The target is an SCP2 sterol-binding domain-containing protein from Achromobacter.

Target sequence: MQDDTILGTGLRALAQRWERNGYQLMSRRLEGALGREFRFECAGEPAMSVKLTASTAEISPADPAQPAYATIAMGAADWKQVFSGKWSVMTVVLGGRSNFPKHERRYIMQLSMLMQALLLLEA

Starting nanobody, numbered sequentially along the chain: QVQLQESGGGLVQPGGSLRLSCAASGSTSNILRVGWYRQDPGKGRELVALIFDDGLAAYAGSVKGRFTISRDNAKNTVYLEMSSLKPEDTAVYYCNAVVQISEEDLDEFWGQGTQVTVSS

All structures and binding effects here are computed, not observed in experiments.

## Mutant 1: CDR1 and CDR3

If you make Leu32→Phe, Glu104→Ser and Glu108→Gly in this binder, predicted binding drops sharply. Leu32 and Glu104 only graze the target beforehand, while Glu108 rests against its Met90. The mutant has no reliable pose, so its contacts cannot assign blame. The starting design remains the parent sequence, the best so far.

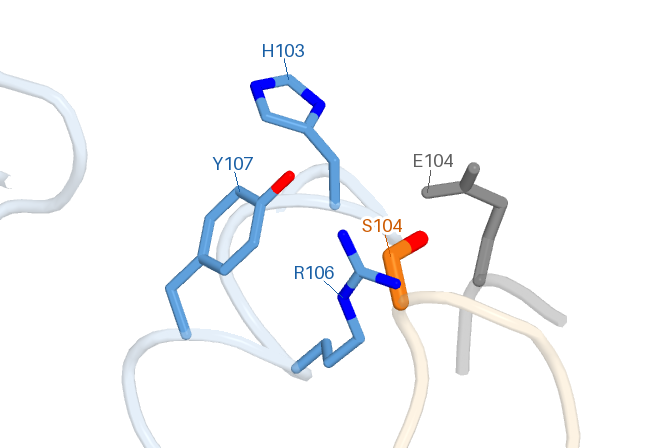
Glu104→Ser, overlaid on the parent's pose near target His103, Arg106 and Tyr107, with the old side chain gray, the new one orange and the target blue. In every panel, a dashed line is a polar contact in that particular model; some don't hold up in repeat predictions, and the text doesn't count them.

## Mutant 2: CDR3

The Glu103→Pro mutant is predicted to bind on par with the parent sequence. A backbone hydrogen bond to target Arg106 gives way to a glancing contact. New contacts with target Lys86 and Lys102 may compensate. The edit is not kept.

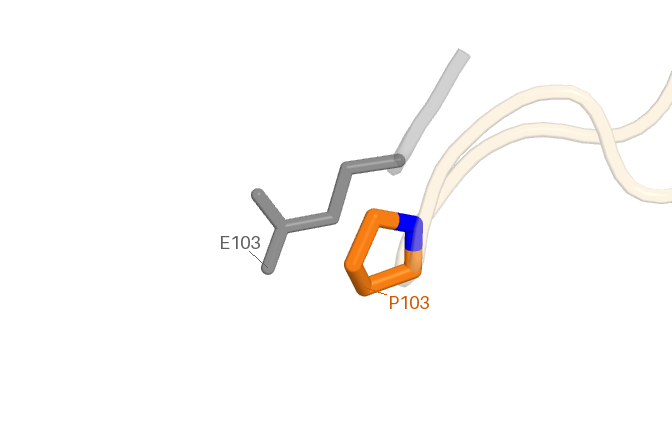
Glu103→Pro, with no target residue near enough to draw.

## Mutant 3: all three CDRs

Arg33→Ile, Leu56→Phe and Leu106→Met, placed in the parent sequence, shift predicted binding favorably. Ile33 retains arginine's packing on target Met113 but gives up its hydrogen bond to Gln116. Phe56, like the leucine, lies against target Leu25. Binder residue 106 moves from target Arg106 and Met109 to Met109 and Met113.

Nonpolar side chains plausibly suit this methionine-rich helix, though no single edit can take the credit. All three are carried forward.

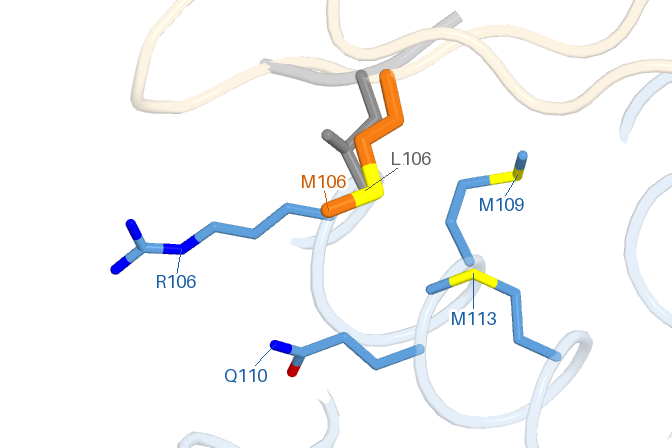
Leu106→Met beside target Arg106, Met109, Gln110 and Met113.

## Mutant 4: CDR2 and CDR3

When you put Phe56→Leu, Met106→Leu and Glu108→Asp into the binder, predicted affinity falls. Residue 56 trades target Leu25 for Leu121, and binder residue 106 leaves target Met113.

In the current parent, Glu108 hydrogen-bonds to target Ser88 and Thr91, including the Thr91 backbone, and packs on Met90. Aspartate, one carbon shorter, instead pairs with target Arg105 and touches Met109. Losing that network may matter, but the two reversions confound the comparison. The parent stands.

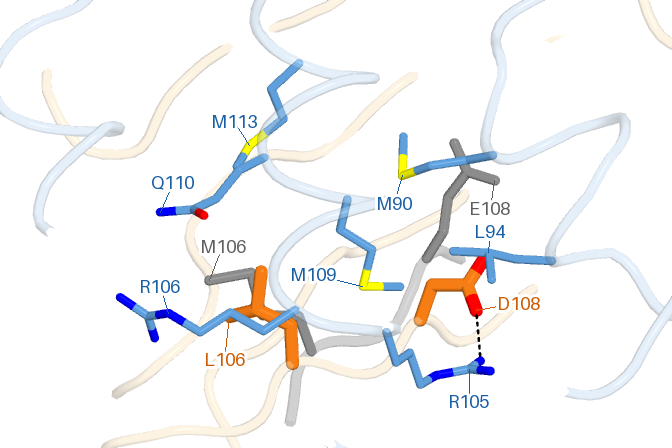
Glu108→Asp and Met106→Leu among target Met90, Leu94, Arg105, Arg106, Met109 and Met113.

## Mutant 5: CDR3

Following Glu108→Thr, predicted affinity decreases greatly relative to the parent sequence. No dependable pose emerges. Threonine is short, branched and uncharged, so it probably cannot replace glutamate's bonds to target Ser88 and Thr91. Glu108 stays.

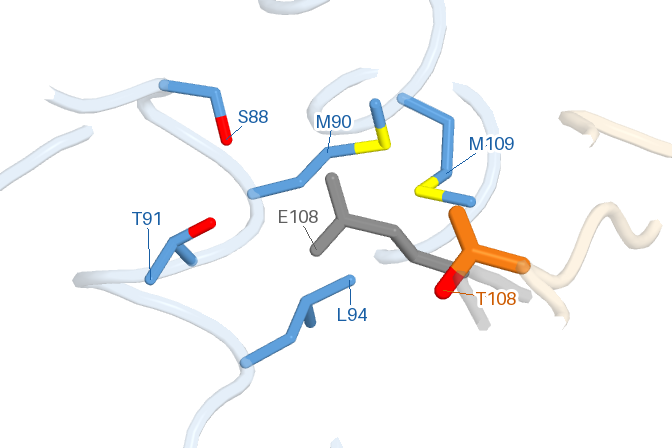
Glu108→Thr near target Ser88, Met90, Thr91, Leu94 and Met109.

## Mutant 6: CDR1

If you make Ser29→Phe, predicted binding goes up. Neither side chain touches the target consistently, so the contacts do not explain the gain. An effect on the loop's shape is possible but unproven. Phe29 joins the parent sequence.

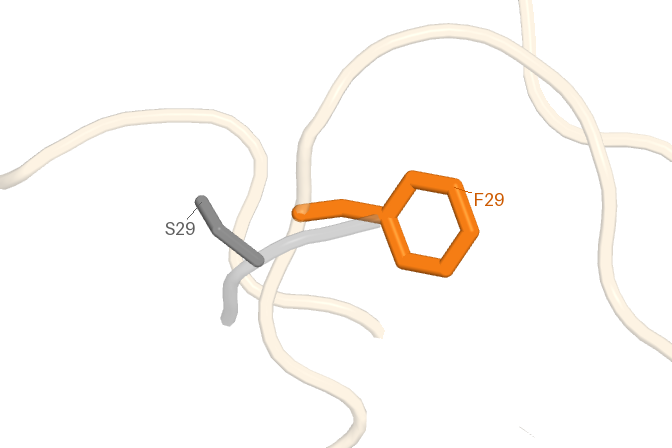
Ser29→Phe, with no target residue within drawing range.

## Mutant 7: base of CDR3

For Asn96→Tyr, computed binding is comparable to that of the parent sequence. Asparagine scarcely reaches target Gln116, whereas tyrosine packs against it and forms a hydrogen bond. However, binder Trp110 loses target Trp87 and Thr91, and binder Phe52 loses Met26. The gains and losses may cancel, and Asn96 is retained.

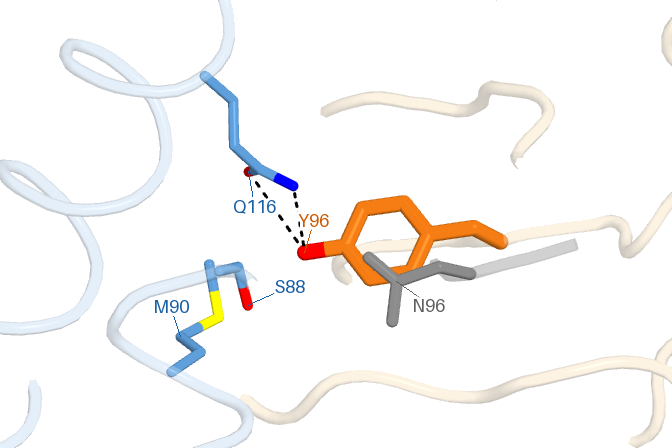
Asn96→Tyr with target Ser88, Met90 and Gln116.

## Mutant 8: CDR2

Phe52→Asn, introduced into the parent sequence, shifts predicted binding unfavorably. The ring packs against target Met26, Arg29 and Ala117, while asparagine merely brushes Leu25. A small polar amide probably cannot cover this largely nonpolar patch between helices. Phe52 stays.

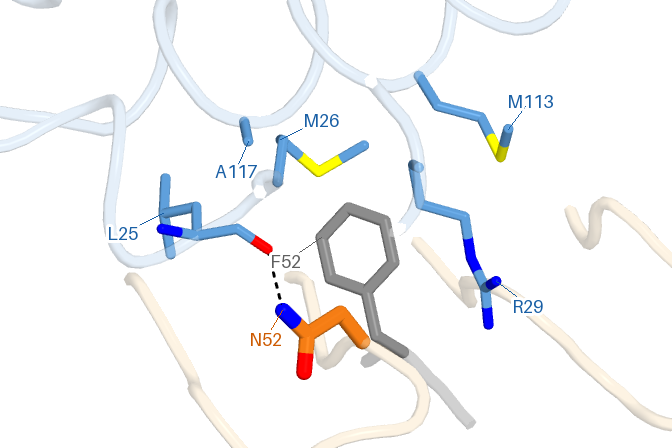
Phe52→Asn amid target Leu25, Met26, Arg29, Met113 and Ala117.

## Mutant 9: CDR2

When you put Asp54→Asn into the binder, predicted affinity falls steeply. Aspartate forms salt bridges with target Arg28 and Arg29. Asparagine makes neither and only skims Leu25, and binder Phe52 also loses target Arg29. Because the two side chains are nearly the same size, the missing charge is the likely cause. The edit is dropped.

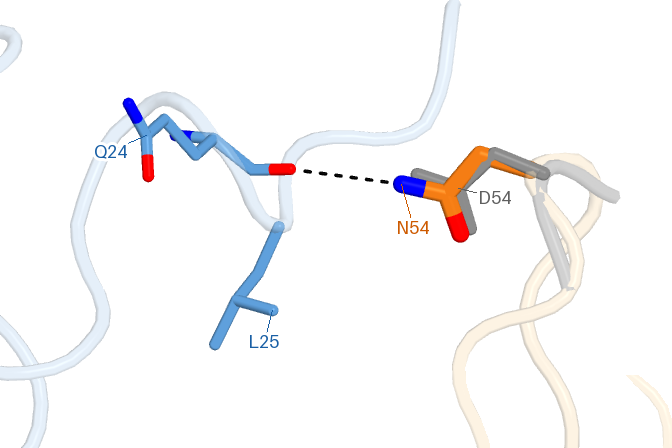
Asp54→Asn near target Gln24 and Leu25, with the old binder overlaid on the new pose.

## Mutant 10: CDR3

With Glu108→Tyr, predicted affinity decreases from that of the parent sequence. Tyrosine packs on target Met90, Leu94 and Met109 and hydrogen-bonds to the Gly95 backbone. The bonds to Ser88 and Thr91 disappear, as do framework contacts with target Lys86 and Trp87. Extra packing seems a poor substitute for glutamate's polar network, so Glu108 remains.

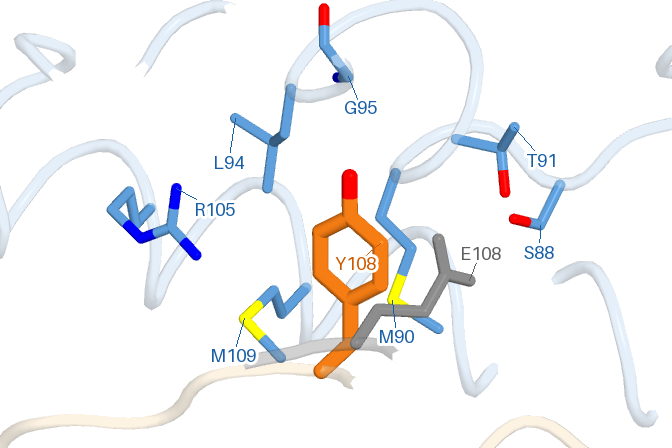
Glu108→Tyr with target Ser88, Met90, Thr91, Leu94, Gly95 and Met109.

## Mutant 11: CDR2

If you make Phe52→Gly, Asp53→Ile and Tyr59→Phe, predicted binding goes far down. Gly52 has no lasting contact where the ring once packed. Ile53 touches target Arg29 but cannot form aspartate's salt bridge, and binder Asp54 loses its pairing with Arg28. Residue 59 hardly meets target Leu120 either way.

Lost packing and charge probably both contribute, though their shares cannot be separated. The parent is unchanged.

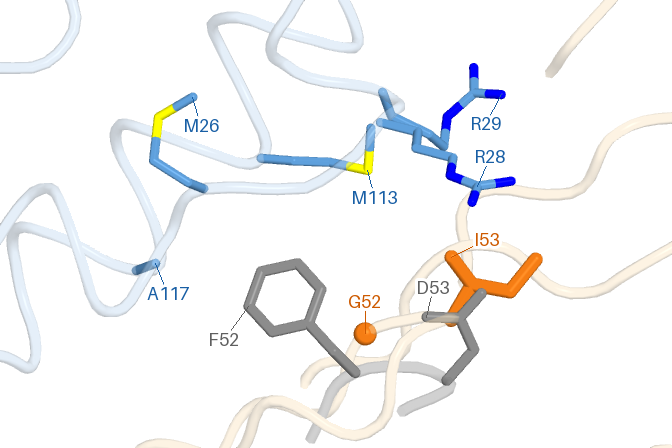
Phe52→Gly and Asp53→Ile facing target Met26, Arg28, Arg29, Met113 and Ala117.

## Mutant 12: CDR1

The Ile33→Met mutant is predicted to bind more strongly than the parent sequence. Isoleucine packs on target Met113 alone, while methionine also reaches Gln116. Its longer, unbranched chain may fit the helix surface better. Binder Asp105 also gains a salt bridge to target Lys102, and binder Glu108 picks up Met109. Met33 is carried forward.

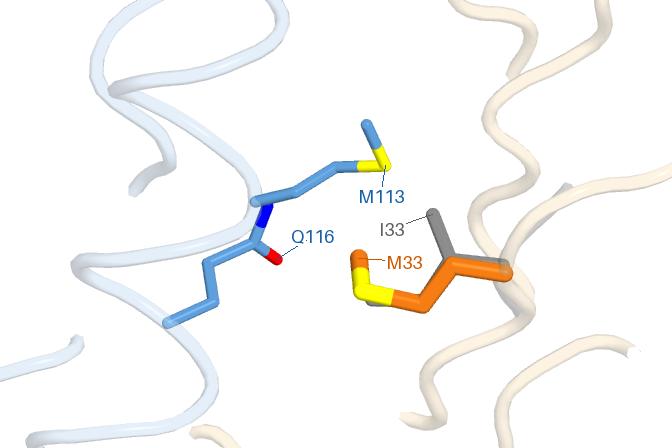
Ile33→Met against target Met113 and Gln116.

## Mutant 13: CDR3

Asp105→Trp, placed in the parent sequence, leaves predicted binding about where it was. The salt bridge to target Lys102 is exchanged for packing against target Arg105. Indole rings often lie well against arginine, so this may be an even trade. Asp105 is retained.

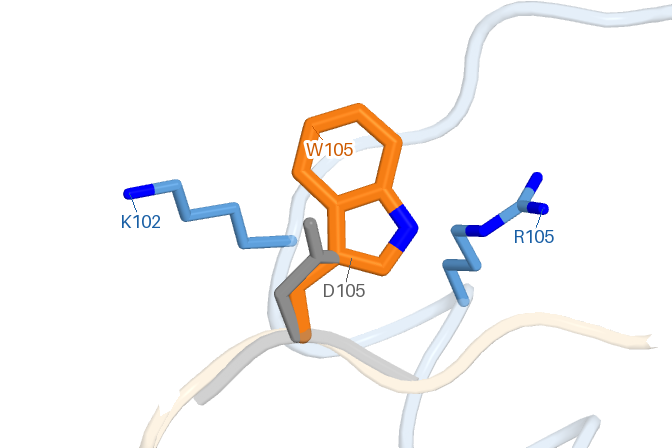
Asp105→Trp beside target Lys102 and Arg105.

## Mutant 14: CDR3

When you put Glu104→Asp into the binder, predicted affinity holds. Glutamate only grazes target Lys102 and Arg106, while aspartate forms a salt bridge with Arg106. An ion pair exposed to water often adds little, which may apply here. The edit is not adopted.

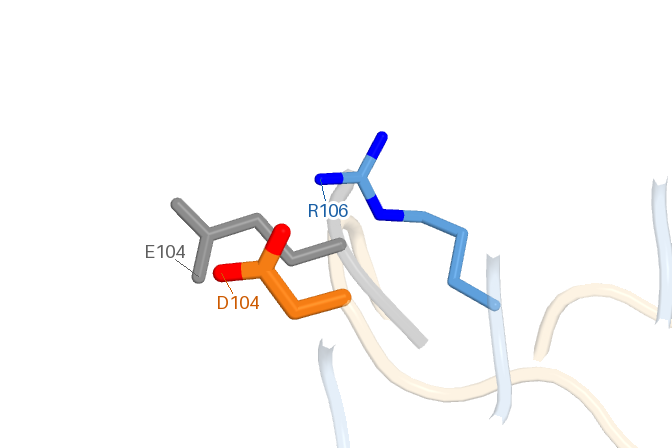
Glu104→Asp next to target Arg106.

## Mutant 15: CDR2 and CDR3

After Asp54→Asn, Tyr59→Asn and Asn96→Tyr, predicted affinity decreases relative to the parent sequence. Residue 54 swaps its salt bridges to target Arg28 and Arg29 for a hydrogen bond to the Met26 backbone. Residue 59 stays marginal, and Tyr96 bonds to target Gln116 as binder Met33 loses contact with it.

Given the earlier single edits, Asp54→Asn is the likeliest cause, although the drop is milder this time. None of the three is kept.

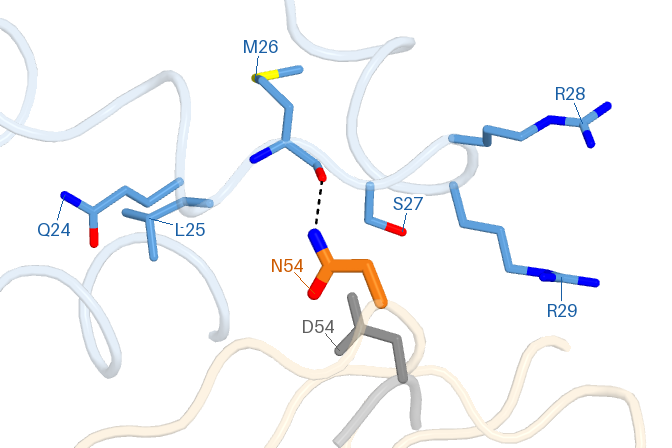
Asp54→Asn alongside target Gln24, Leu25, Met26, Ser27, Arg28 and Arg29.

## What the predictions favor

The best design is mutant 12, which differs from the start by Ser29→Phe, Arg33→Met, Leu56→Phe and Leu106→Met. It has a confidently modelled interface and is predicted to bind far better than the starting nanobody.

Final sequence: QVQLQESGGGLVQPGGSLRLSCAASGSTFNILMVGWYRQDPGKGRELVALIFDDGFAAYAGSVKGRFTISRDNAKNTVYLEMSSLKPEDTAVYYCNAVVQISEEDMDEFWGQGTQVTVSS

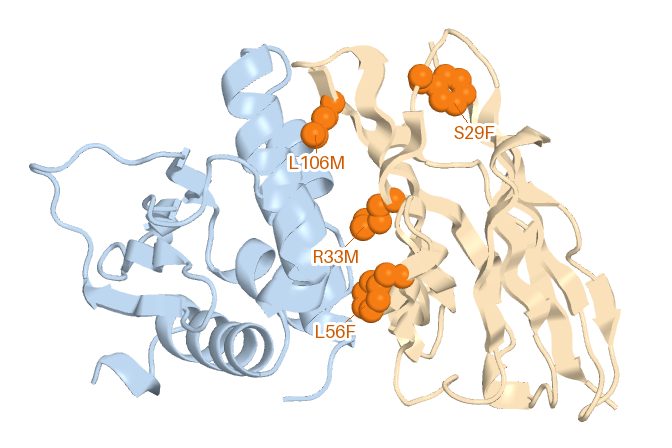
The final complex, with the target pale blue, the binder pale orange and side chains that differ from the start as orange spheres.

The predictions favor nonpolar cover for the target helix running from Met109 to Leu120, supplied by binder Met33, Leu47, Leu50, Phe52, Val98 and Met106. Methionine outdoes isoleucine at 33, and a large hydrophobic side chain is preferred at 52. Phe56, on target Leu25, and Met106 are supported only as part of a group. Phe29 helps without an evident contact.

Around this core, the models favor specific polar partners. Binder Asp53 and Asp54 pair with target Arg29, and Asp54 also with Arg28. Glu108 reaches target Ser88 and Thr91, while framework Tyr37, Arg45 and Trp110 hold the loop around target Lys86 and Trp87.

Binder positions 96 and 103 to 105 tolerate the single edits tried, without a predicted gain. The changes to avoid are removing the charge at 54, shrinking Phe52 and replacing Glu108, even with a side chain that offers new contacts.